Scientist: The surface this antibody Fv covers is a patch of helices, loops and a strand on a Nocardia type VII secretion system-associated protein.

The target sequence is: MWLGGGLSEEEPRGSGTALAGAVMDRSESGTVRQGDWFVLTSPAWEPNESEQSPPPRTIVGRWKIGADGRVGPFEPNPAYLPPDEQSPTDPLDALLHLIHAGDADAGAELVPTLRQSVVEIGCDEHGRPVIDKAPDDVPCVLVVTAHAQKFGPPVQRWLRLVGDELPAVIPPGVDILLNANGRAAFRLRAEALHRDGSATRD

The starting design is: VH: QVQLVQSGAEVKKPGSSVKVSCKASGYTLSKSLLHWVRQAPGQGLEWMGIIYEDLGYIYYNQRFKGRVTITADESTSTAYMELSSLRSEDTAVYYCARNDKKLKVIVYWGQGTLVTVSS VL: DIVMTQTPLSLSVTPGQPASISCRSSQSLLSFTKTSQLHWYLQKPGQSPQLLIYKASNRASGVPDRFSGSGSGTDFTLKISRVEAEDVGVYYCMQGLTYPSTFGQGTKLEIK

A model of the two together, with the target as the first chain:
Amino acid sequence: MWLGGGLSEEEPRGSGTALAGAVMDRSESGTVRQGDWFVLTSPAWEPNESEQSPPPRTIVGRWKIGADGRVGPFEPNPAYLPPDEQSPTDPLDALLHLIHAGDADAGAELVPTLRQSVVEIGCDEHGRPVIDKAPDDVPCVLVVTAHAQKFGPPVQRWLRLVGDELPAVIPPGVDILLNANGRAAFRLRAEALHRDGSATRD
Amino acid sequence: QVQLVQSGAEVKKPGSSVKVSCKASGYTLSKSLLHWVRQAPGQGLEWMGIIYEDLGYIYYNQRFKGRVTITADESTSTAYMELSSLRSEDTAVYYCARNDKKLKVIVYWGQGTLVTVSS
Amino acid sequence: DIVMTQTPLSLSVTPGQPASISCRSSQSLLSFTKTSQLHWYLQKPGQSPQLLIYKASNRASGVPDRFSGSGSGTDFTLKISRVEAEDVGVYYCMQGLTYPSTFGQGTKLEIK
């Protein structure tokens, strides 16, 4: 029995899912539930009568829905194909593009979104972050926000981790090169990750 | 309301460095994008780099090959641009400039600082 | 780097006559949010640049309606429907899509 509904469906908890939809230029329906996951779909895909479920290549990524209704970190989909080369690979990359276009409010969202996102850090064969100097002699590590951002010279190993774990594996004074060979490359100062408290592993 | 006031003109010798200051009022420096742009005499505008202090975001135009250092001091609302290994071609007016938060485009410019590099 | 090419590099215009300045980019300036990241600035003699048009077609506050911008993708135009003496200066287009931000060479507008 369908009851006429003025009741809104509850959105996932956490501002990250709504922000991810907005920065990826998705309408309000761009985040859909599939089982225990909220799934973010490509702006280039809409459901229709012959295609009710998003094809795997149109899924930007997903969040796991916990038993308490809270969502886990955003997990980018390695198989995602952006609509074109100008399109971001994921919500973090979208924020980088917006910052490059002069959006300071997108800048304010970068670190919070990073902390709630799965990313990969470039490591040696033993799983230790590789630290190289930028041209200004500042030591840096490579971090990519999605598989599609792995351009340039081969990295021995990519370590997958949630962004809030980065301070625990990156030495003090080491900057982060986000998407270094992408269209919206970004250098994040080490201090930005350590602001507002310590990053400790339990 | 938003004002960017730069330090005064400087005369420098080749091989030295210059540090131009840009004091901001009417906005929070750490939550904005601050650009540096230069203009050689009789020439066009050349973008040098940007800082977003709160993020530690810095991007330098590779044309300067590591000679540019952009910093900021939020406690004094002052940003700095330092250009090292000066050459005569670096003679220019140096501007700081800031995005408007609503328009998300550069709107506010400092008055410019003339740096003259001569032997 | 995105190359920005302005034409003409100089204009000499009789007061009251129209003027048109072209700006061409080496690649599309359309952002993924469907906005063109092309801006126009005027630098009057002895002054800092001032914003005229942002995102291809939007006039900045206080800019007279005789100024208009148009175009998308790679080809953009600034038009002045009736040039006045106060319009003298150098006009620059600028792309804000990706770093390094880049400017056109400038178009010097003079009154005949």

How should I read the comparisons?

Colleague: Every structure and binding outcome here is computed rather than measured. Each design is compared with the running best, initially the starting Fv. Numbering is sequential along each chain; binder residues carry VH or VL, and all others are the target's.

Scientist: Does VH Y57R gain or lose affinity?

Colleague: It loses a great deal of predicted affinity. VH Y57, in CDR-H2, hydrogen-bonds to H100 and rests against F186. The variant can't be placed reliably, but a flexible, charged arginine is probably a poor substitute for that ring.

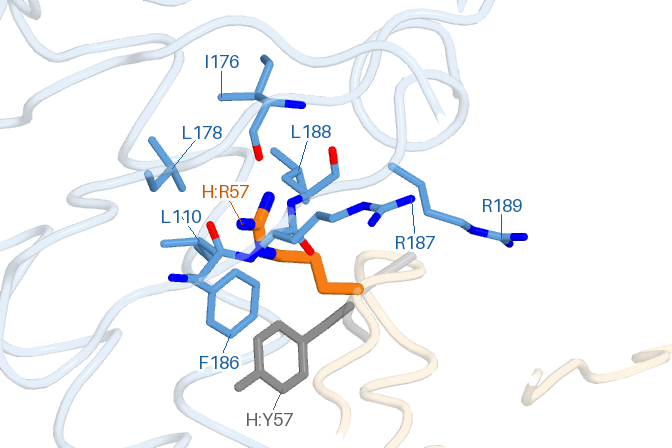
VH Y57R laid onto the earlier pose near F186 and R187, with the old side chain gray, the new one orange and target residues blue. These views use one predicted model apiece and draw its polar contacts as dashes; the text goes by what most predictions agree on, which may be fewer bonds.

Scientist: What's the verdict on VL G96D?

Colleague: Unfavourable, with far weaker predicted binding. This CDR-L3 glycine just grazes H100 and A101. No dependable pose emerges with aspartate; there may be too little room for a side chain, particularly a charged one.

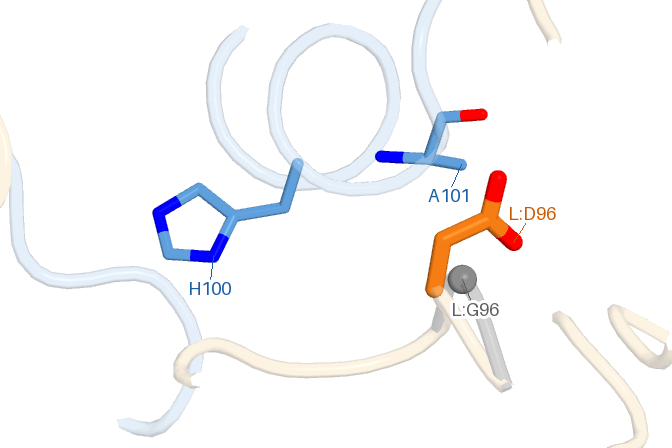
VL G96D laid onto the earlier pose beside H100 and A101.

Scientist: Would VH E53Q + VH Y57I help or hurt?

Colleague: Hurt, badly, in the prediction. VH E53 in CDR-H2 only brushes R195, whereas VH Y57 engages H100 and F186. I suspect the lost ring, but the new contacts are uncertain and neither mutation is isolated.

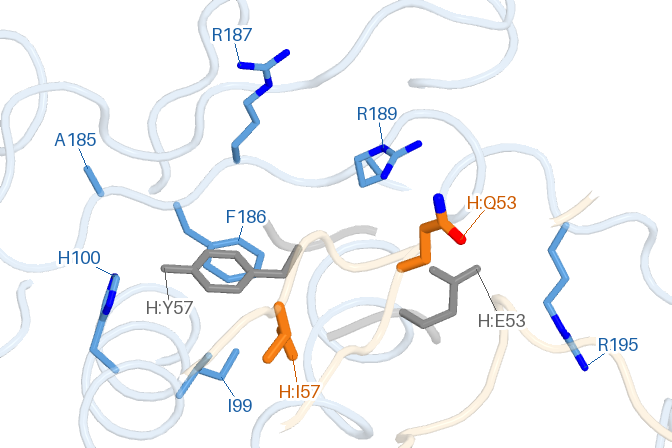
VH E53Q + VH Y57I with H100, F186, R189 and R195.

Scientist: Consider VH K31W + VH Y52I. Does it raise, lower or preserve binding?

Colleague: It lowers predicted binding. VH K31 in CDR-H1 hardly reaches A104, while VH Y52 in CDR-H2 hydrogen-bonds to the A104 backbone and lies against G107. Branched isoleucine may fit there less well than a flat ring, but without a trustworthy pose, the bulky tryptophan could equally be responsible.

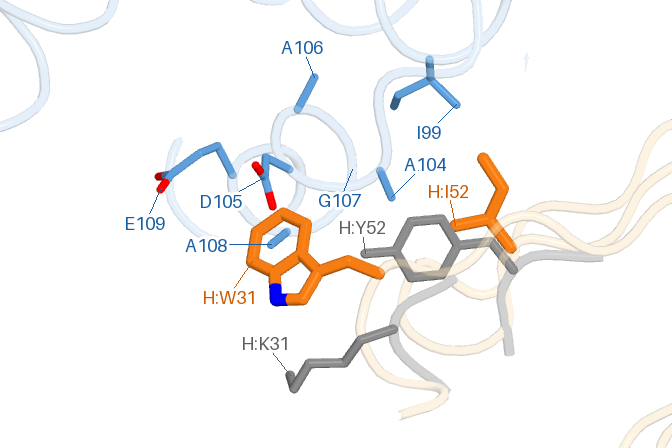
VH K31W + VH Y52I laid onto the earlier pose near A104 and G107.

Scientist: Is VL Y99S a gain or a loss?

Colleague: A large predicted loss. This CDR-L3 tyrosine hydrogen-bonds to the I99 backbone and leans on H100. The variant's placement is unresolved, though small, polar serine plausibly leaves H100 uncovered.

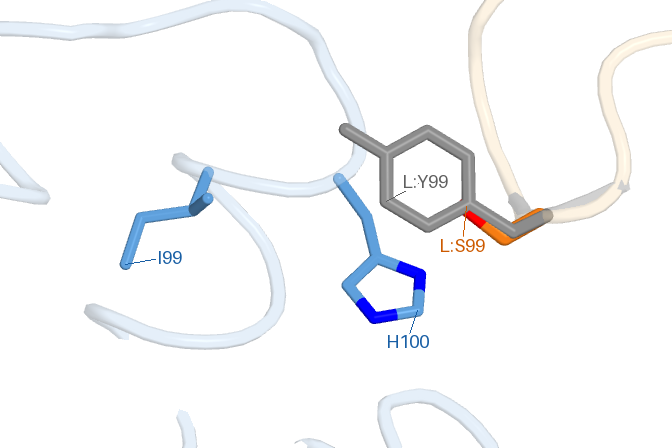
VL Y99S laid onto the earlier pose beside I99 and H100.

Scientist: What's the verdict on VH D54L?

Colleague: Favourable: predicted binding improves greatly, making this the running best. The CDR-H2 aspartate forms a salt bridge and a backbone hydrogen bond with R195. Leucine gives up the bridge, keeps the backbone bond and settles against A108. Covering that nonpolar spot seems worth more than the charge pair, perhaps because charged groups must shed water to meet.

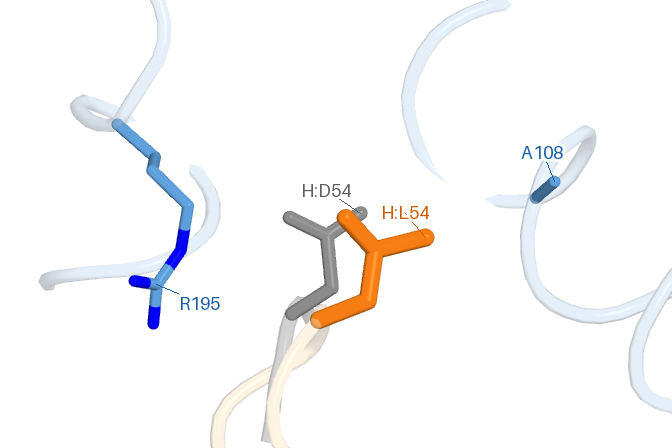
VH D54L with A108 and R195.

Scientist: Would VH L55Y + VL F32M help or hurt?

Colleague: Hurt, with a steep predicted drop. VH L55 in CDR-H2 nestles among G107, L110, F186 and L188; VL F32 in CDR-L1 sits among P88, A94, H97 and L98. No convincing complex results. Tyrosine might crowd its site, or methionine might fill the other poorly, and the pair can't tell us which.

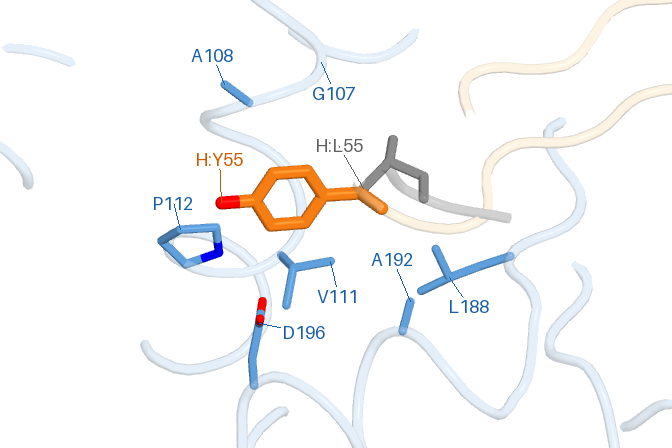
VH L55Y near G107, V111 and L188.

Scientist: Consider VH N99S + VL Y99W. Does binding rise, fall or hold?

Colleague: It's predicted to fall. VH N99 in CDR-H3 hydrogen-bonds to the G102 backbone, whereas the shorter serine finds no lasting partner. VL W99 touches I99 and H100 but lacks tyrosine's bond to the I99 backbone. VH L55 also loses contact with L188. Any of these could contribute.

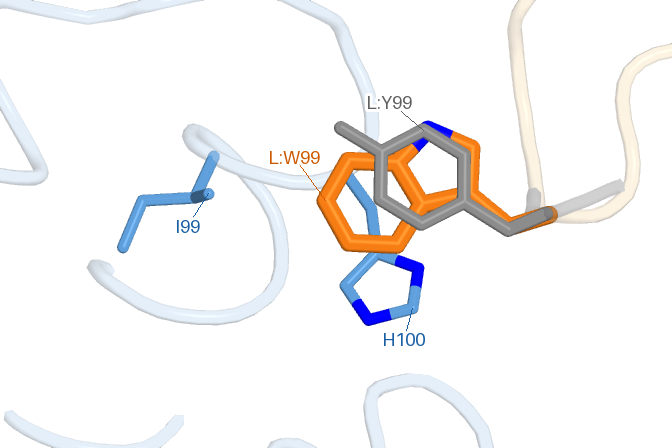
VL Y99W with I99 and H100.

Scientist: Does VL T33D gain or lose affinity?

Colleague: Neither; predicted affinity is about the same, and the running best stands. Threonine and aspartate both merely skim L98, suggesting that this CDR-L1 position contributes little.

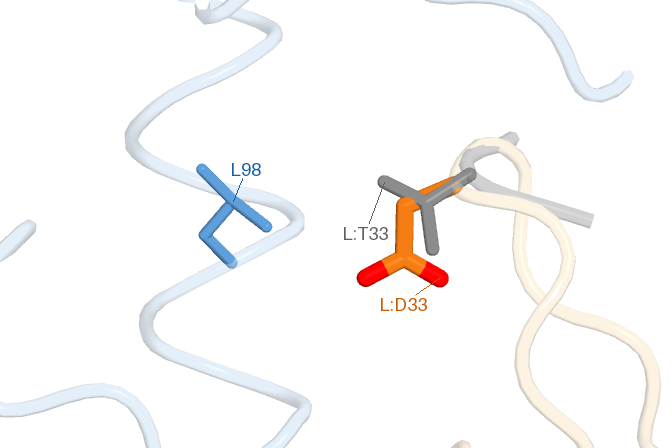
VL T33D beside L98.

Scientist: What's the verdict on VH Y52F + VL S31L?

Colleague: Favourable, with much stronger predicted binding, so both join the running best. Without the hydroxyl, VH F52 loses hydrogen bonds to the A104 and A108 backbones, yet its ring stays against A104 and G107. In CDR-L1, VL S31 has no consistent partner, while leucine reaches A101, as VL Q37 now does too. Covering that alanine plausibly helps, though neither mutation can be credited alone.

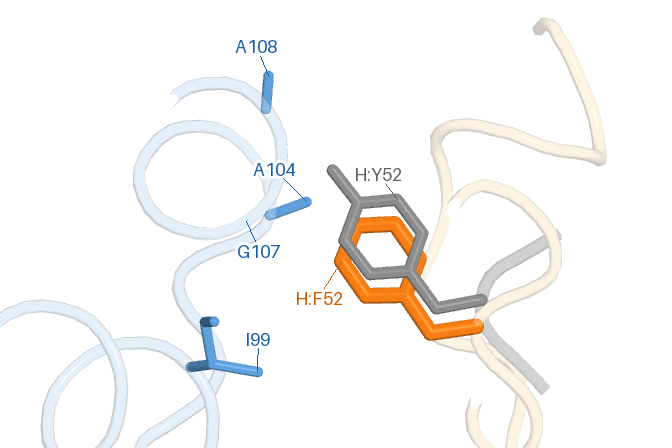
VH Y52F with I99, A104, G107 and A108.

Scientist: Would VH K104N + VL T33E help or hurt?

Colleague: Hurt, by a wide computed margin. VH K104 in CDR-H3 forms salt bridges with D103 and D105; asparagine touches G102 and D103 but offers no charge. VL T33 only skims L98, while glutamate there approaches the similarly charged D84. Both mutations look unsuited to these acidic surroundings, and VL Y99 regaining its bond to the I99 backbone doesn't compensate.

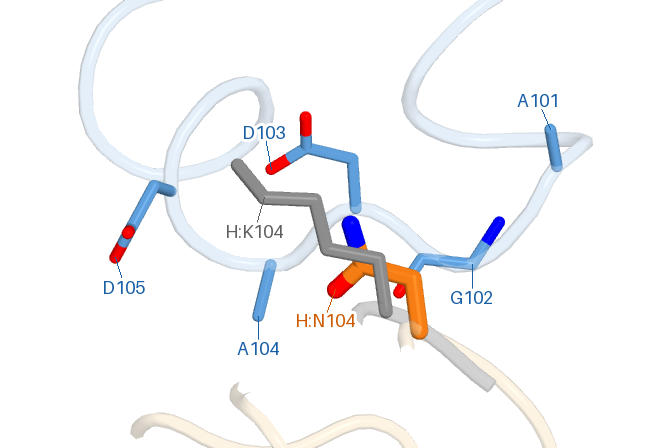
VH K104N with G102, D103 and D105.

Scientist: Consider VH L55M. Does it raise, lower or preserve binding?

Colleague: It lowers modelled binding. Leucine contacts G107, L110, F186 and L188, and its backbone bonds to that of R189. Methionine shifts to A108 and V111, while VH L54 loses A108. VH G56 takes over the R189 bond, and VH Y57 picks up I99 and G107. That rearrangement suggests leucine's shape matters beyond being hydrophobic.

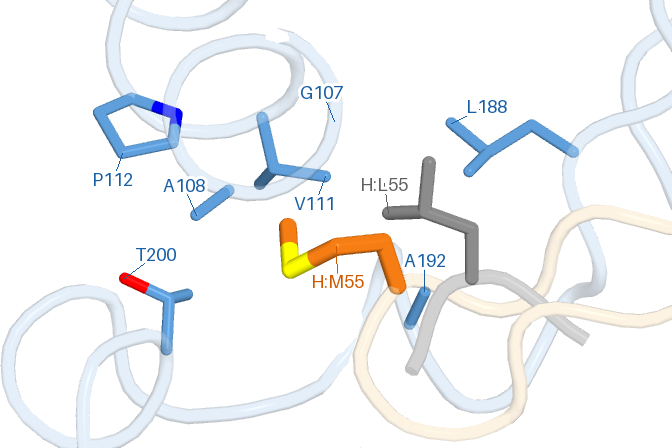
VH L55M with G107, A108, V111 and L188.

Scientist: Does VH Y57E + VL L30S gain or lose affinity?

Colleague: It's predicted to lose heavily. VH Y57 rests on F186, while VL L30 in CDR-L1 scarcely meets Q86. The variant has no reliable placement. Trading the ring for a charge is the likelier cause, given the arginine result, but that remains an inference.

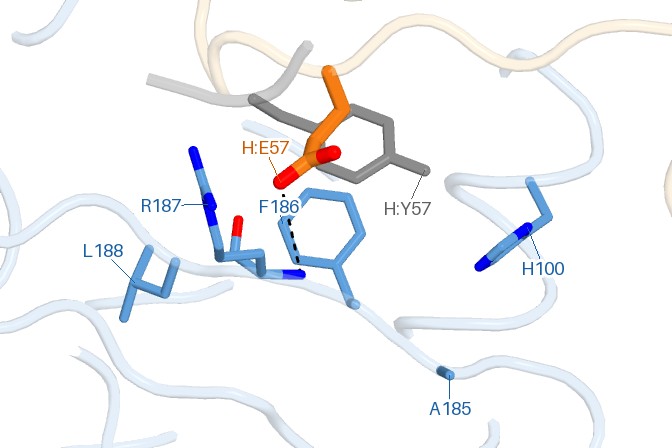
VH Y57E near H100, F186 and R187.

Scientist: What's the verdict on VH Y57F + VL Y99K?

Colleague: Neutral. Predicted binding is essentially unchanged, so neither is kept. VH F57 retains the F186 contact and adds H100. VL K99 replaces tyrosine's packing against H100 with a hydrogen bond to its backbone. A ring without the hydroxyl may suffice at VH 57, although the two mutations could offset each other.

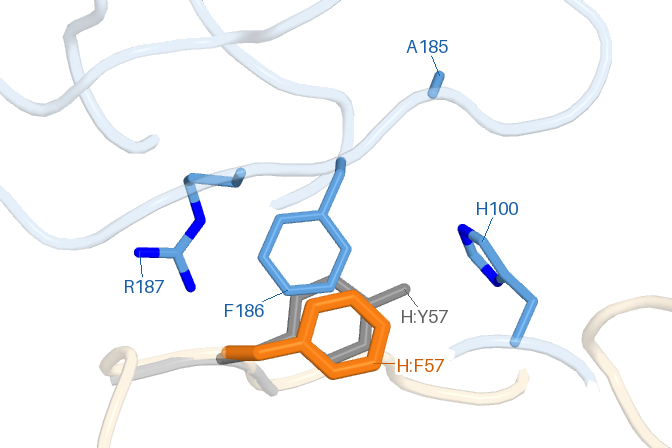
VH Y57F with H100 and F186.

Scientist: Would VH E53W + VL F32W help or hurt?

Colleague: Hurt, according to the prediction. In the running best, VH E53 forms a salt bridge with R189, and tryptophan there makes no stable contact. VL W32 keeps P88, A94 and L98, loses H97 and extends to V23, M24 and D25. The broader footprint doesn't rescue the pair; the lost bridge or the larger ring's fit could be responsible.

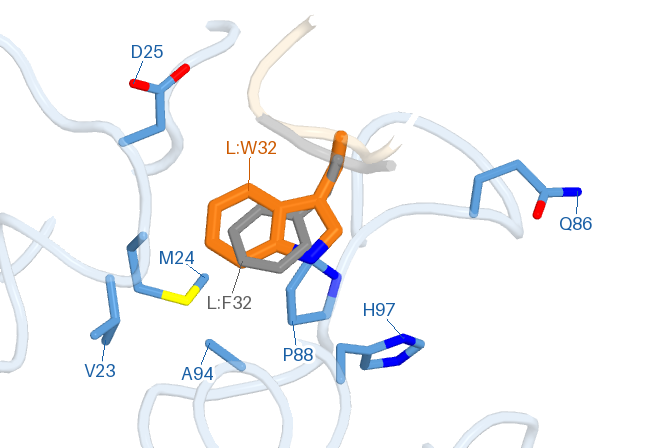
VL F32W with V23, M24, D25, P88, A94 and H97.

Scientist: Consider VL Y99P. Does binding rise, fall or hold?

Colleague: Predicted binding rises, and the mutation enters the running best. Tyrosine and proline both sit against H100, so the contacts don't explain the gain. Proline may stiffen CDR-L3 while still covering H100, which serine would be less able to do.

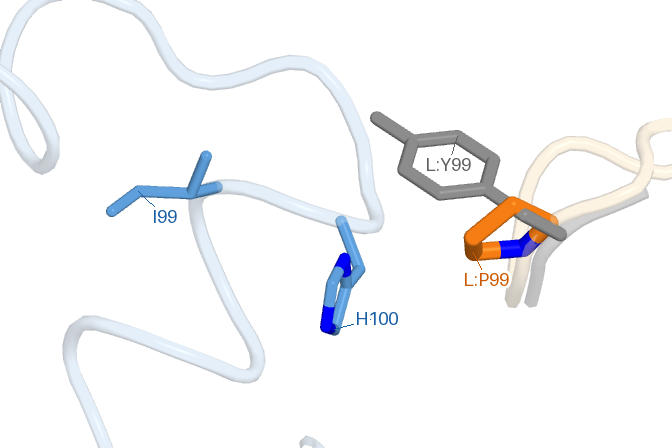
VL Y99P with I99 and H100.

Scientist: Does VL F32Y gain or lose affinity?

Colleague: Neither, as modelled, and it isn't kept. Both rings contact V23, P88, A94, H97 and L98. Tyrosine adds a hydrogen bond to the V23 backbone, and VH K31 gains one to the T200 backbone. These may simply replace bonds to water.

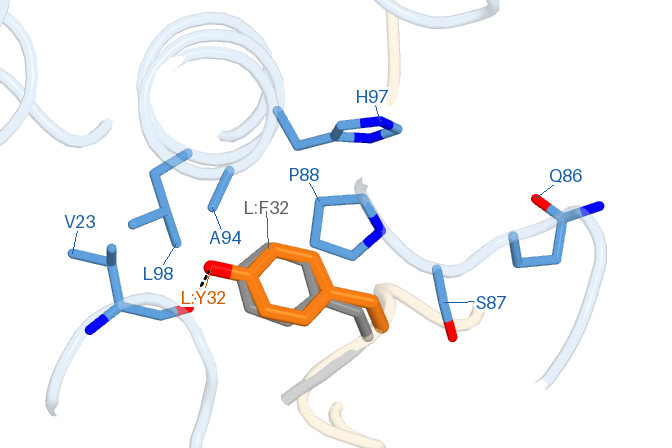
VL F32Y with V23, P88, A94, H97 and L98.

Scientist: Which design is best overall?

Colleague: The one carrying VH Y52F + VH D54L + VL S31L + VL Y99P. It's predicted to bind far better than the start, with a confidently modelled interface.

Its sequence is: VH: QVQLVQSGAEVKKPGSSVKVSCKASGYTLSKSLLHWVRQAPGQGLEWMGIIFELLGYIYYNQRFKGRVTITADESTSTAYMELSSLRSEDTAVYYCARNDKKLKVIVYWGQGTLVTVSS VL: DIVMTQTPLSLSVTPGQPASISCRSSQSLLLFTKTSQLHWYLQKPGQSPQLLIYKASNRASGVPDRFSGSGSGTDFTLKISRVEAEDVGVYYCMQGLTPPSTFGQGTKLEIK

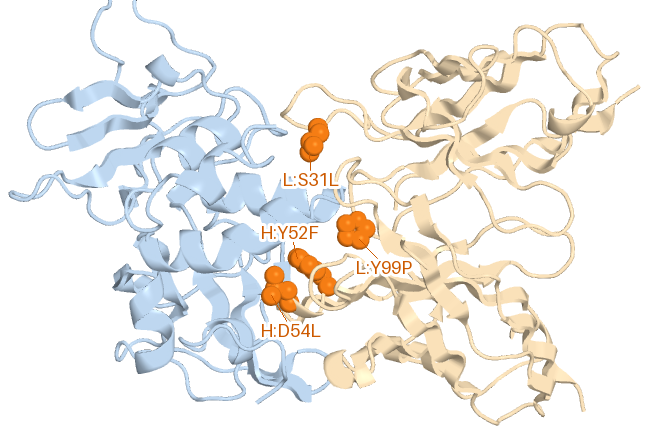
The whole final complex, with the target pale blue, the binder pale orange and side chains that differ from the start as orange spheres.

Scientist: What does this target want from a binder?

Colleague: The predictions favour well-fitted nonpolar side chains over its helices and strand. CDR-H2 supplies a ring at VH 52 against A104 and G107, leucine at VH 54 on A108, leucine at VH 55 among L110, F186 and L188, and an aromatic at VH 57 beside H100 and F186. Across the interface, they favour leucine at VL 31 on A101, phenylalanine or tyrosine at VL 32 by A94 and L98, and proline at VL 99 on H100.

The best design also keeps polar partners: VH K104 for D103, VH E53 for R189 and VH N99 for the G102 backbone. Support for those, as for VH F52 and VL L31, comes only from paired mutations.

The predictions argue against a charge at VH 57, methionine at VH 55, aspartate in place of VL G96 and serine at VL 99. More tentatively, they discourage removing the positive charge facing D103 and D105, or adding bulk just to reach more of the surface.